Antibody Fv designs against NADH-quinone oxidoreductase subunit E

This site on NADH-quinone oxidoreductase subunit E mixes acidic and nonpolar side chains on helices with loops that expose their backbone. A binder must cover the nonpolar surface without stranding the polar groups beside it. All structures and binding effects here are computed, not measured.

Target: MTPTLEKAANKRIAQYPDDQRRSAVLPLLHEVQHRHGFISPESIEWVAEKLGIAAIKVVEVVTFYPGFRQKAPGKLHFRVCRTLSCAMGGSYELMGKLCELTGIDRGSADTHKDPISVSPCGSYSVEYAECLASCGTAPVCLVNDDFHEGVTPEKAESLITQYES

Starting Fv: VH: EVQLVESGGGLVQPKGSLKLSCATSGFLLLLYHMHWVRQAPGKDLEWVARIDSESYDYATYYAASVKDRITISRDDSQSMLYLEMNSLRSEDTAMYYCVRVQDLDGHFAMLFWGQGTTLTVSS VL: EIQMTQTTSSLSASLGDRVTISCRASQDVRKNVNWYQQQPDGAVKLLIYYASSLASGVPSRFSGSGSGTDYSLTITNLEQEDIATYFCQQHYGAVDTFGGGTKLEIK

Folding the sequences together gives this model.
């Protein structure tokens, strides 16, 4: 874990009496997800060790609260807008092409707690996003945090290549 | 602290069956993707199968050469990974490695390897 | 399945040398190539991931490069401990494949 995360964790733990340190589990998990974007296996084990509780108890908390992510976003993470205007502009086709190019099988992702789908290699991930506030330039998507407009399925491969150089 | 210990190898007749085991320790198995990789004597490494972690719904994948004959499974409560092999052939003779995958900067790689267990299919 | 070809099956070099091991994929794998070192006793270690990223604890004299279908591993200032077999691996799709390996010997 980074020195910055260690410092933040120690500060959160210090807010609790010594006999109530396990009460910091939620604050620690929020610090981890804020910095890492998800709750990694290593983070779960680190939180468990830091608080002196079984790792499975940390897993129970992560799985109980809907805001925590357990699937690692890939190095290239695509968020495809699927508002009505984007759907009519081809967002489902864009998602399909991205999955084809990256080897992602979304399976039943639309019904999962965690909507992210990750390629077998771990390098790519996709999810739908609701409104991205650009209905006139559909389809739109984010690549990591970069906003892209007019992303037709034909442009998907060049979009991926743009980030891999 | 991460340890992967394979067992269950040995001598088997053609068309026989065998179940390999991998005892894991030093980590909570349910959190990790796991692979089996094999190597015939004097040959290259060959990926055999993978099973994803609980959060990835335990998805399984198999090499075409072993599909329909091999089943990967796990028992997270016992910290065990398994490879069940049926209809064994001479080309299945190999050292079998248990492997834990690691996410390295958004990329999966085979970072932790066991010592291996040897399966020999008699001719 | 994507094939990974290492045309050089064995390589002899002297201590202190620079060696390059090549690996070719049968299709574009978009840098999803890892490199592994297998010691003579069979122990396997990750060296390079995502074509060029150095795994933790691996000496900086190891480096990887490549894109598309062509990838290479370079070892500079060759040391006795580098006697091993080196495998490339594509990890692009659901099915992984390894190259045939390159055995490095010191002479």
């Amino acid at each position: 874990m980074t020195p910055t995360l260690e410092k933040a964790a120690n500060k959160r733990i210090a807010q609790y009496p010594d006999d109530q340190r396990r009460s910091a589990v939620l604050p620690l998990l929020h610090e981890v997800q804020h910095r890492h974007g998800f709750i990694s296996p290593e983070s779960i084990e680190w939180v468990a060790e830091k608080l002196g509780i079984a790792a499975i108890k940390v897993v129970e908390v992560v799985t109980f609260y809907p805001g925590f992510r357990q699937k690692a976003p890939g190095k290239l993470h695509f968020r495809v807008c699927r508002t009505l205007s984007c759907a009519m502009g081809g967002s489902y086709e864009l998602m399909g092409k991205l999955c084809e190019l990256t080897g992602i099988d979304r399976g039943s992702a639309d019904t999962h707690k965690d909507p992210i789908s990750v390629s077998p290699c771990g390098s790519y991930s996709v999810e739908y996003a609701e409104c991205l506030a650009s209905c006139g330039t559909a389809p739109v998507c984010l690549v990591n945090d970069d906003f892209h407009e007019g992303v037709t399925p034909e442009k998907a491969e060049s979009l991926i290549t743009q980030y891999e150089s | 602290e991460v340890q992967l210990v394979e067992s269950g190898g040995g001598l088997v007749q053609p068309k026989g069956s065998l179940k390999l085991s991998c005892a894991t320790s030093g980590f909570l198995l349910l959190l990790y993707h796991m692979h089996w990789v094999r190597q015939a004597p004097g040959k290259d490494l060959e990926w055999v199968a993978r099973i994803d972690s609980e959060s990835y719904d335990y998805a399984t994948y198999y090499a075409a050469s072993v599909k329909d004959r091999i089943t990967i499974s796990r028992d997270d409560s016992q910290s065990m990974l398994y490879l069940e092999m049926n209809s064994l052939r001479s080309e299945d003779t190999a050292m079998y490695y248990c492997v834990r995958v690691q996410d390295l900067d958004g990329h999966f790689a085979m970072l932790f390897w066991g010592q291996g267990t040897t399966l020999t299919v008699s001719s | 399945e994507i094939q990974m070809t290492q045309t050089t099956s064995s390589l002899s070099a002297s201590l202190g040398d620079r060696v390059t091991i090549s690996c070719r994929a049968s299709q574009d794998v978009r840098k999803n190539v890892n490199w592994y070192q297998q010691q003579p006793d069979g122990a396997v270690k990750l060296l390079i991931y995502y074509a060029s990223s150095l795994a933790s604890g691996v000496p900086s004299r190891f480096s990887g490069s490549g894109s598309g279908t062509d990838y290479s591993l370079t070892i500079t200032n060759l040391e006795q401990e580098d006697i091993a077999t080196y495998f490339c691996q594509q990890h692009y799709g659901a099915v992984d494949t390894f190259g045939g390996g390159t055995k490095l010997e010191i002479k």

H: and L: mark the binder's heavy and light chains, and unprefixed residues are the target's. Numbering is sequential along each chain, not Kabat.

1. The first design is H:L28F+H:S55A. In CDR-H1, H:L28 lies against A55 and I56 and hydrogen-bonds to E45 through its backbone; in CDR-H2, H:S55 meets Q70. Relative to the starting Fv, the pair makes a better predicted binder and is carried forward. The phenylalanine also reaches V59, and the alanine still meets Q70. Either extra nonpolar coverage or shedding a hydroxyl could be responsible.

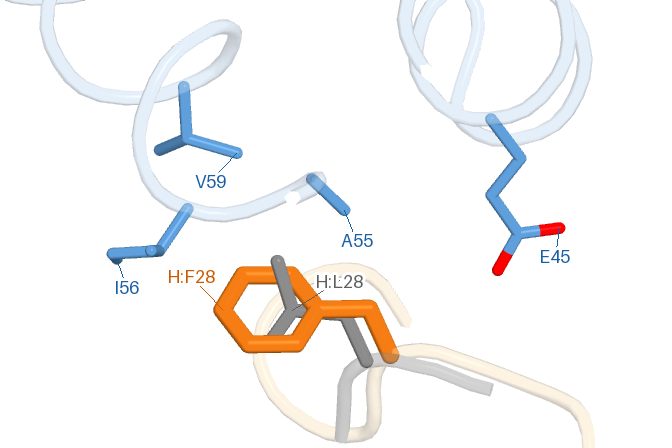
H:L28F beside E45, A55, I56 and V59, with the old side chain gray, the new one orange and target residues blue. Only one of the repeated predictions is pictured each time, with dashes for its possible hydrogen bonds; some don't hold up in repeat predictions, and the text doesn't count them.

2. H:G106A alters a CDR-H3 glycine that pairs with the backbones of K75 and S123. The variant shows no predicted gain or loss and is set aside. The alanine makes no lasting contact and H:F108 loses its backbone bond to C121, though new contacts elsewhere may compensate.

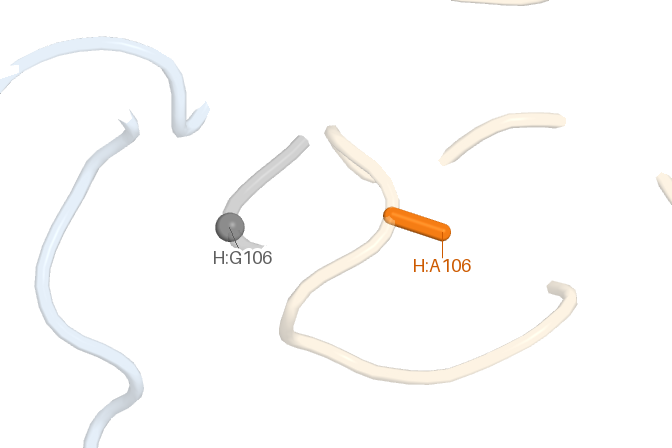
H:G106A, with the old binder overlaid on the new pose and no target residue near enough to draw.

3. H:L31S+H:R50L+H:F108Y changes a CDR-H1 contact with P41 and I44, a CDR-H2 hydrogen bond to the P120 backbone, and a CDR-H3 ring against P120, C121 and G122. The variant loses much of its predicted affinity and is dropped. The pose changes: serine and leucine leave the target, and tyrosine bonds to E31. Disturbing several anchors together probably explains this.

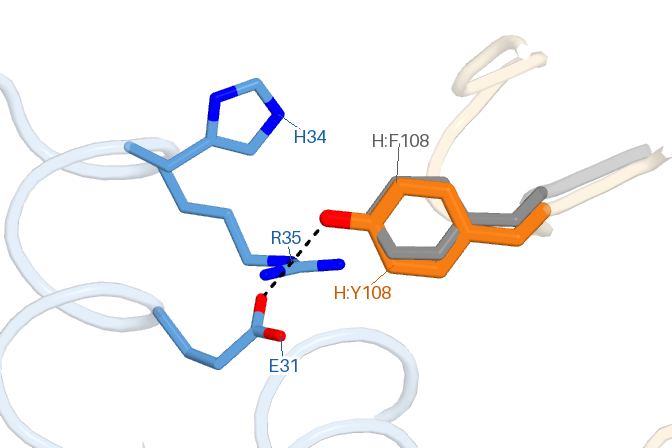
H:F108Y near E31, H34 and R35, with the old binder overlaid on the new pose.

4. L:G93R replaces a CDR-L3 glycine that only grazes P120. As a result, predicted affinity rises, and the edit is kept. The arginine hydrogen-bonds to the E100 backbone and rests against G103. A long donor probably suits the exposed carbonyls at this helix end.

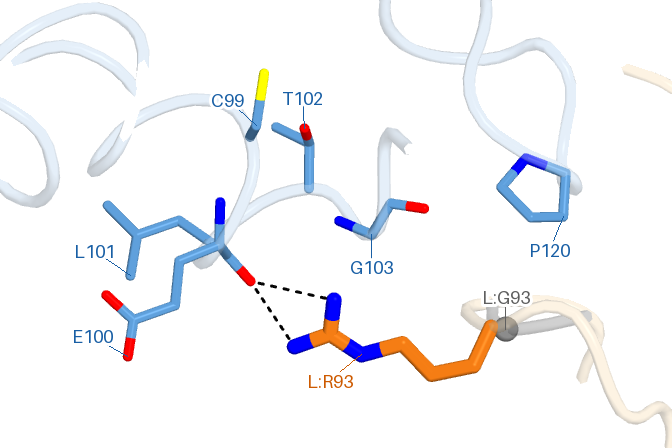
L:G93R with C99 through G103 and P120.

5. H:F28L restores leucine where the ring covers A55, I56 and V59. With it in place, the binder is predicted to match the running best, so phenylalanine stays. Both position 28 and H:L30 lose V59. That contact seems dispensable here, which cautions against crediting the ring alone for design 1.

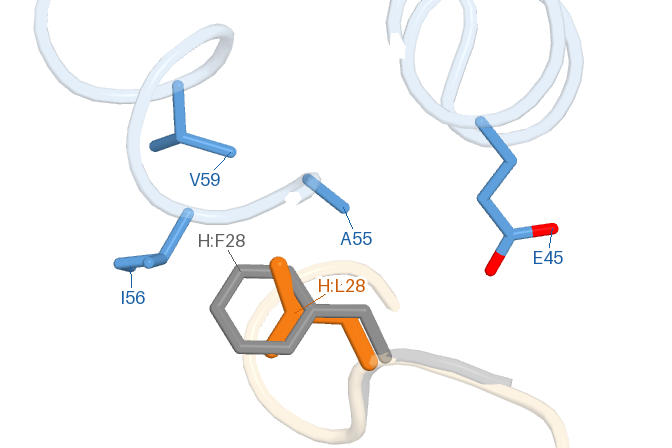
H:F28L beside E45, A55, I56 and V59.

6. L:A55Q+L:H91N+L:Y92F edits a noncontacting CDR-L2 residue and CDR-L3 residues that touch C121 and bond to the L101 backbone, respectively. Relative to the running best, this makes an equivalent predicted binder and is not kept. Glutamine stays clear, asparagine adds a backbone bond to C121, and phenylalanine trades the L101 bond for contact with T102 and Y124. These changes may offset one another.

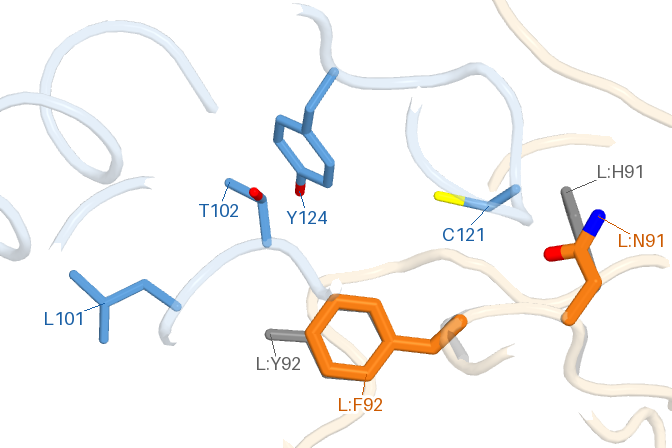
L:Y92F and L:H91N with L101, T102, C121 and Y124.

7. H:E54A+H:D57Y removes CDR-H2 acids that brush V59 and hydrogen-bond to H112, respectively. The variant is predicted to bind worse and is dropped. Alanine makes no contact, tyrosine leans on H112, and hydrogen bonds to E45, A72 and K75 vanish elsewhere. The loss may reflect this wider disturbance.

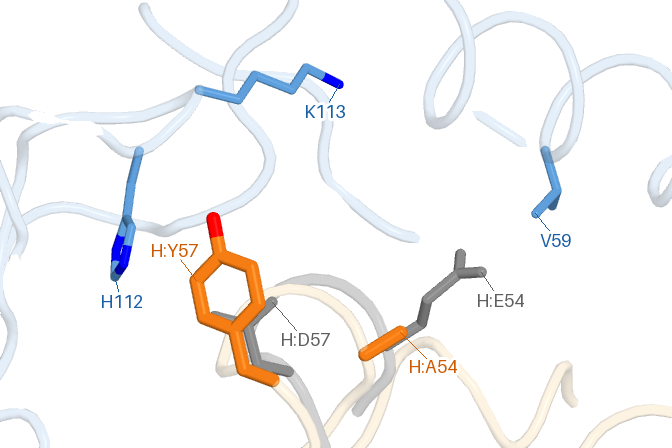
H:D57Y and H:E54A with V59, H112 and K113.

8. L:H91N now alone replaces the histidine against C121. The variant keeps its predicted affinity and is set aside. The backbone bond to C121 appears again, and L:K31 bonds to the E164 backbone, yet neither brings a net benefit.

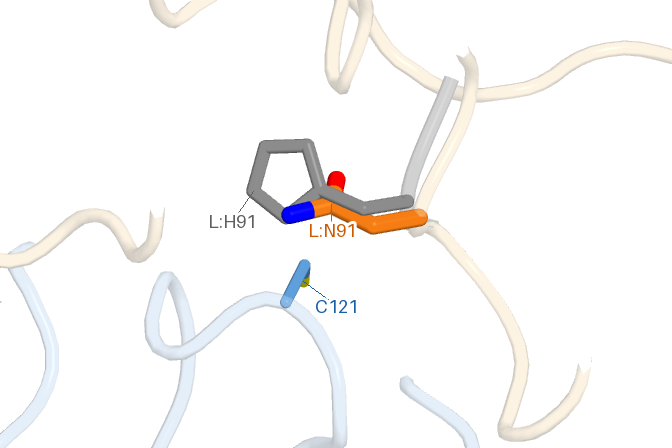
L:H91N beside C121.

9. H:L30I+H:Y32N+L:Y92K changes CDR-H1 contacts with V59 and P41, plus the tyrosine bonded to L101. As a result, predicted affinity falls sharply, and the edits are discarded. Lysine preserves the L101 bond, but isoleucine only skims V59 and T63, asparagine leaves P41, and bonds to E45, A72 and K75 disappear. Poorer CDR-H1 packing is a plausible but unisolated cause.

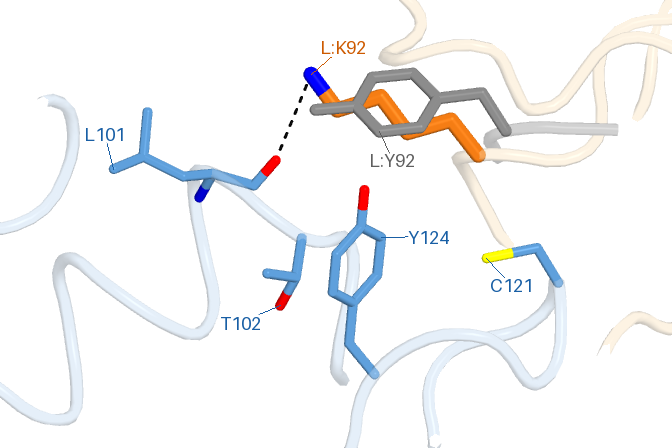
L:Y92K with L101, T102, C121 and Y124.

10. H:E54H+H:D103I replaces acids at the fringe, the first near V59 and the second, in CDR-H3, near F38 and A72. With both in place, the binder matches the running best in the prediction, so neither is kept. Histidine meets V59 and bonds to Q70, and isoleucine meets A72. Losing the H:G106 bond to K75 may cancel these additions.

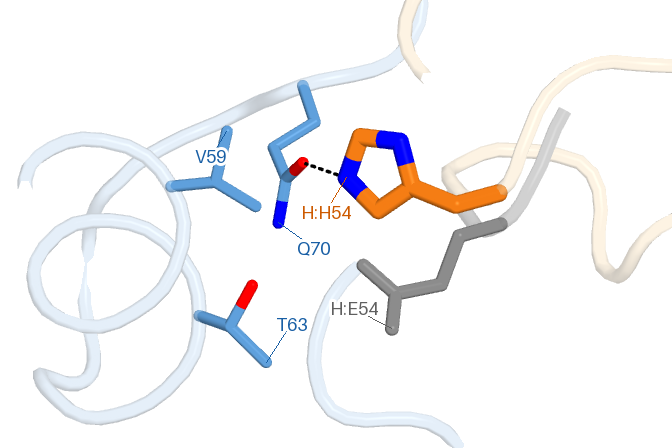
H:E54H with V59, T63 and Q70.

11. L:R30F removes a CDR-L1 arginine salt-bridged to E157 and E164. Relative to the running best, it makes an equivalent predicted binder, and arginine stays. The ring lies across E157, I160, T161 and E164, while L:D28 comes close to both glutamates. Packing apparently substitutes for charge pairing.

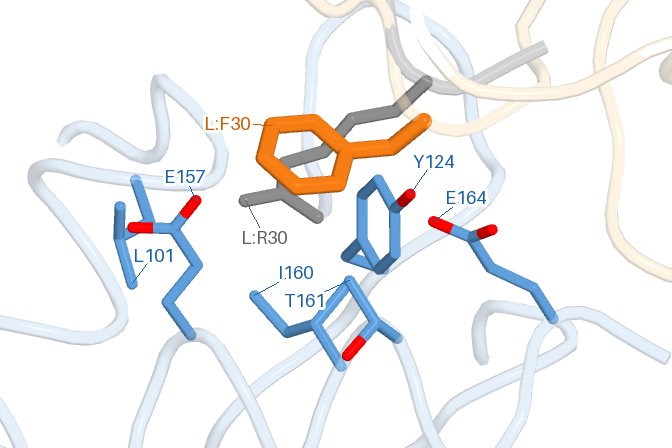
L:R30F with Y124, E157, I160, T161 and E164.

12. H:D57N+H:A109E+L:H91N changes the aspartate bonded to H112, a noncontacting CDR-H3 alanine and the histidine against C121. The variant is a keeper, with better predicted binding. Neither new heavy-chain residue holds a contact, and L:N91 only brushes C121, but H:F108 reaches V118 and L:K31 engages E164. Since L:H91N alone is neutral, the gain probably involves the heavy-chain edits, perhaps through loop positioning.

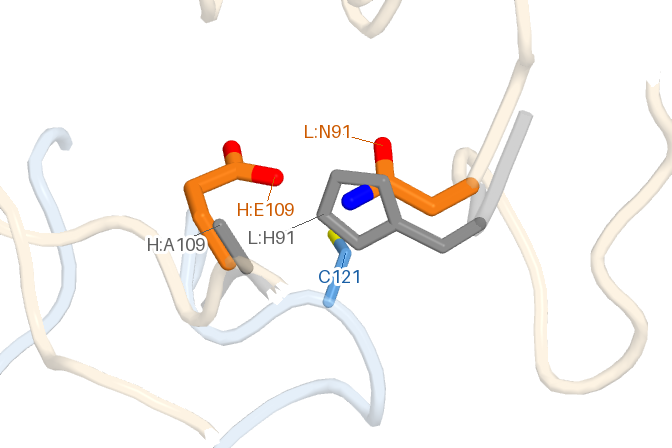
L:H91N and H:A109E, with C121 drawn.

13. H:R50F replaces the arginine that rests on P120 and bonds to its backbone. The variant loses predicted affinity and is dropped. The ring still touches P120 but cannot donate a hydrogen bond, and H:G106 loses its K75 bond. This position appears to need a donor as well as bulk.

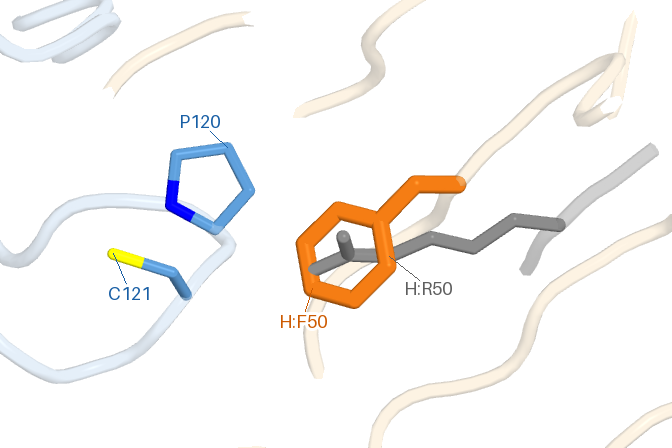
H:R50F beside P120 and C121.

14. H:Y56S+L:R93V removes a CDR-H2 tyrosine that spans K71 and V118 and bonds to the A72 backbone, along with the arginine bonded to E100. As a result, much predicted affinity is lost, and both edits are rejected. Serine and valine merely graze K71 and P120, respectively, and the H:D105 salt bridge to K75 breaks. Both replacements look too short to reach the former backbone partners.

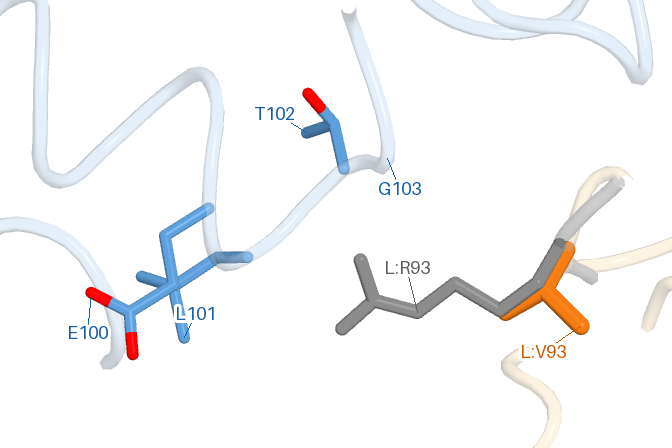
L:R93V with E100, L101, T102 and G103.

15. H:D105P+L:N91F changes the CDR-H3 aspartate paired with K75 and the asparagine just touching C121. With these in place, the binder is predicted to fall far below the running best and is dropped. Proline meets F38, phenylalanine meets C121, and H:Q102 loses its bond to E42. The missing charge, a constrained loop or crowding by the ring could each contribute.

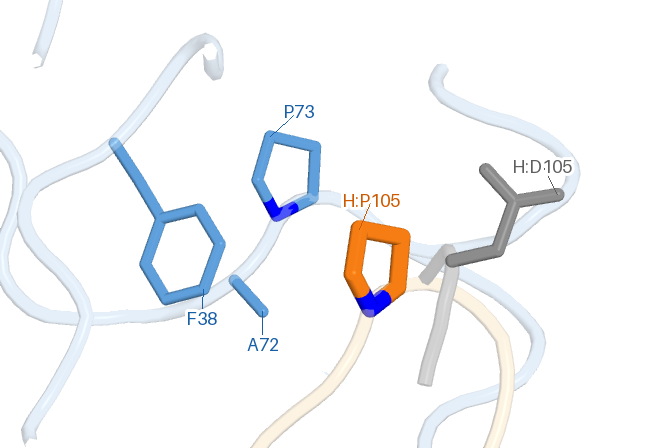
H:D105P near F38, A72 and P73, with the old binder overlaid on the new pose.

16. H:F27Y+H:Y32F+L:N91L edits a CDR-H1 ring grazing E45, the tyrosine that covers P41 and bonds to E45, and the asparagine near C121. Relative to the running best, this makes a poorer predicted binder and is not kept. Leucine meets C121, H:Y27 makes no contact, and H:F32 retains only P41. H:F28 and H:L31 also lose E45, suggesting that the tyrosine hydroxyl helps seat the loop.

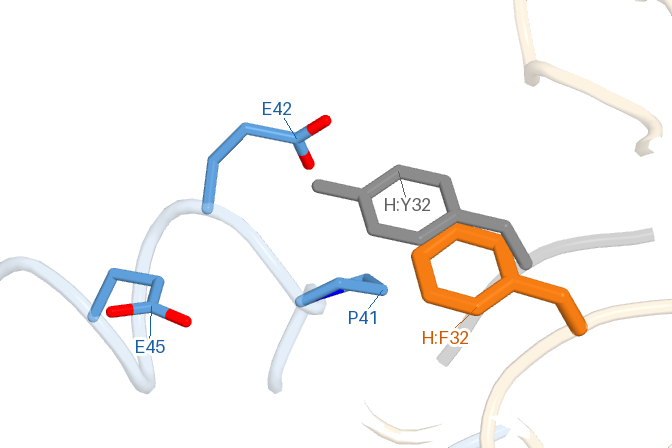
H:Y32F with P41, E42 and E45.

17. H:E54I+H:A55Q+L:N91W replaces a glutamate now out of contact, the alanine against Q70 and the asparagine near C121. The variant binds worse in the prediction and is dropped. Isoleucine takes over V59 from H:L30, glutamine only skims Q70 and nearby residues, tryptophan meets C121, and H:F28 loses I56. Added bulk may displace existing contacts.

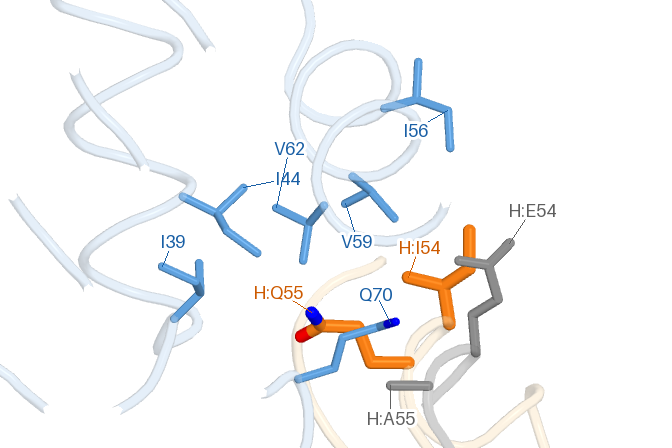
H:A55Q and H:E54I with I39, I44, I56, V59, V62 and Q70.

The overall best is design 12, carrying H:L28F+H:S55A+H:D57N+H:A109E+L:H91N+L:G93R. It is predicted to bind far better than the start, with a confidently modelled interface.

Final Fv: VH: EVQLVESGGGLVQPKGSLKLSCATSGFFLLLYHMHWVRQAPGKDLEWVARIDSEAYNYATYYAASVKDRITISRDDSQSMLYLEMNSLRSEDTAMYYCVRVQDLDGHFEMLFWGQGTTLTVSS VL: EIQMTQTTSSLSASLGDRVTISCRASQDVRKNVNWYQQQPDGAVKLLIYYASSLASGVPSRFSGSGSGTDYSLTITNLEQEDIATYFCQQNYRAVDTFGGGTKLEIK

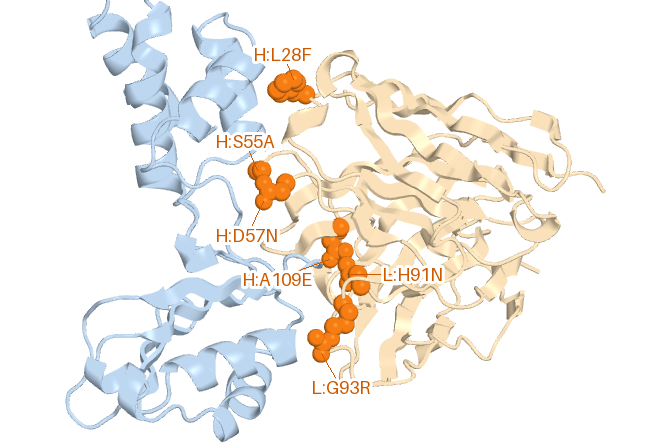
The final complex, with the target pale blue, the binder pale orange and changed side chains as orange spheres.

The predictions favor a binder that combines nonpolar coverage with side chains long enough to reach the target's backbone. The clearest cases are arginine at H:50 for P120 and at L:93 for E100, each tested alone. Grouped edits also support keeping H:Y56 for A72, H:F108 against V118, C121 and G122, and an acid at H:105 for K75. Over P41, I44, A55 and I56, the favored arrangement is phenylalanine or leucine at H:28, leucines at H:30 and H:31, and H:Y32 bonding to E45. Keep H:N57 and H:E109 together, though their role is unexplained.

The edges allow more freedom: L:30 accepts arginine or phenylalanine, and the bond to H112 is dispensable. Avoid shortening the anchors or stripping their donors. Be wary of large nonpolar residues at L:91, since every design with one is predicted to bind worse, although always alongside other edits. Extra peripheral contacts alone do not reliably improve predicted binding.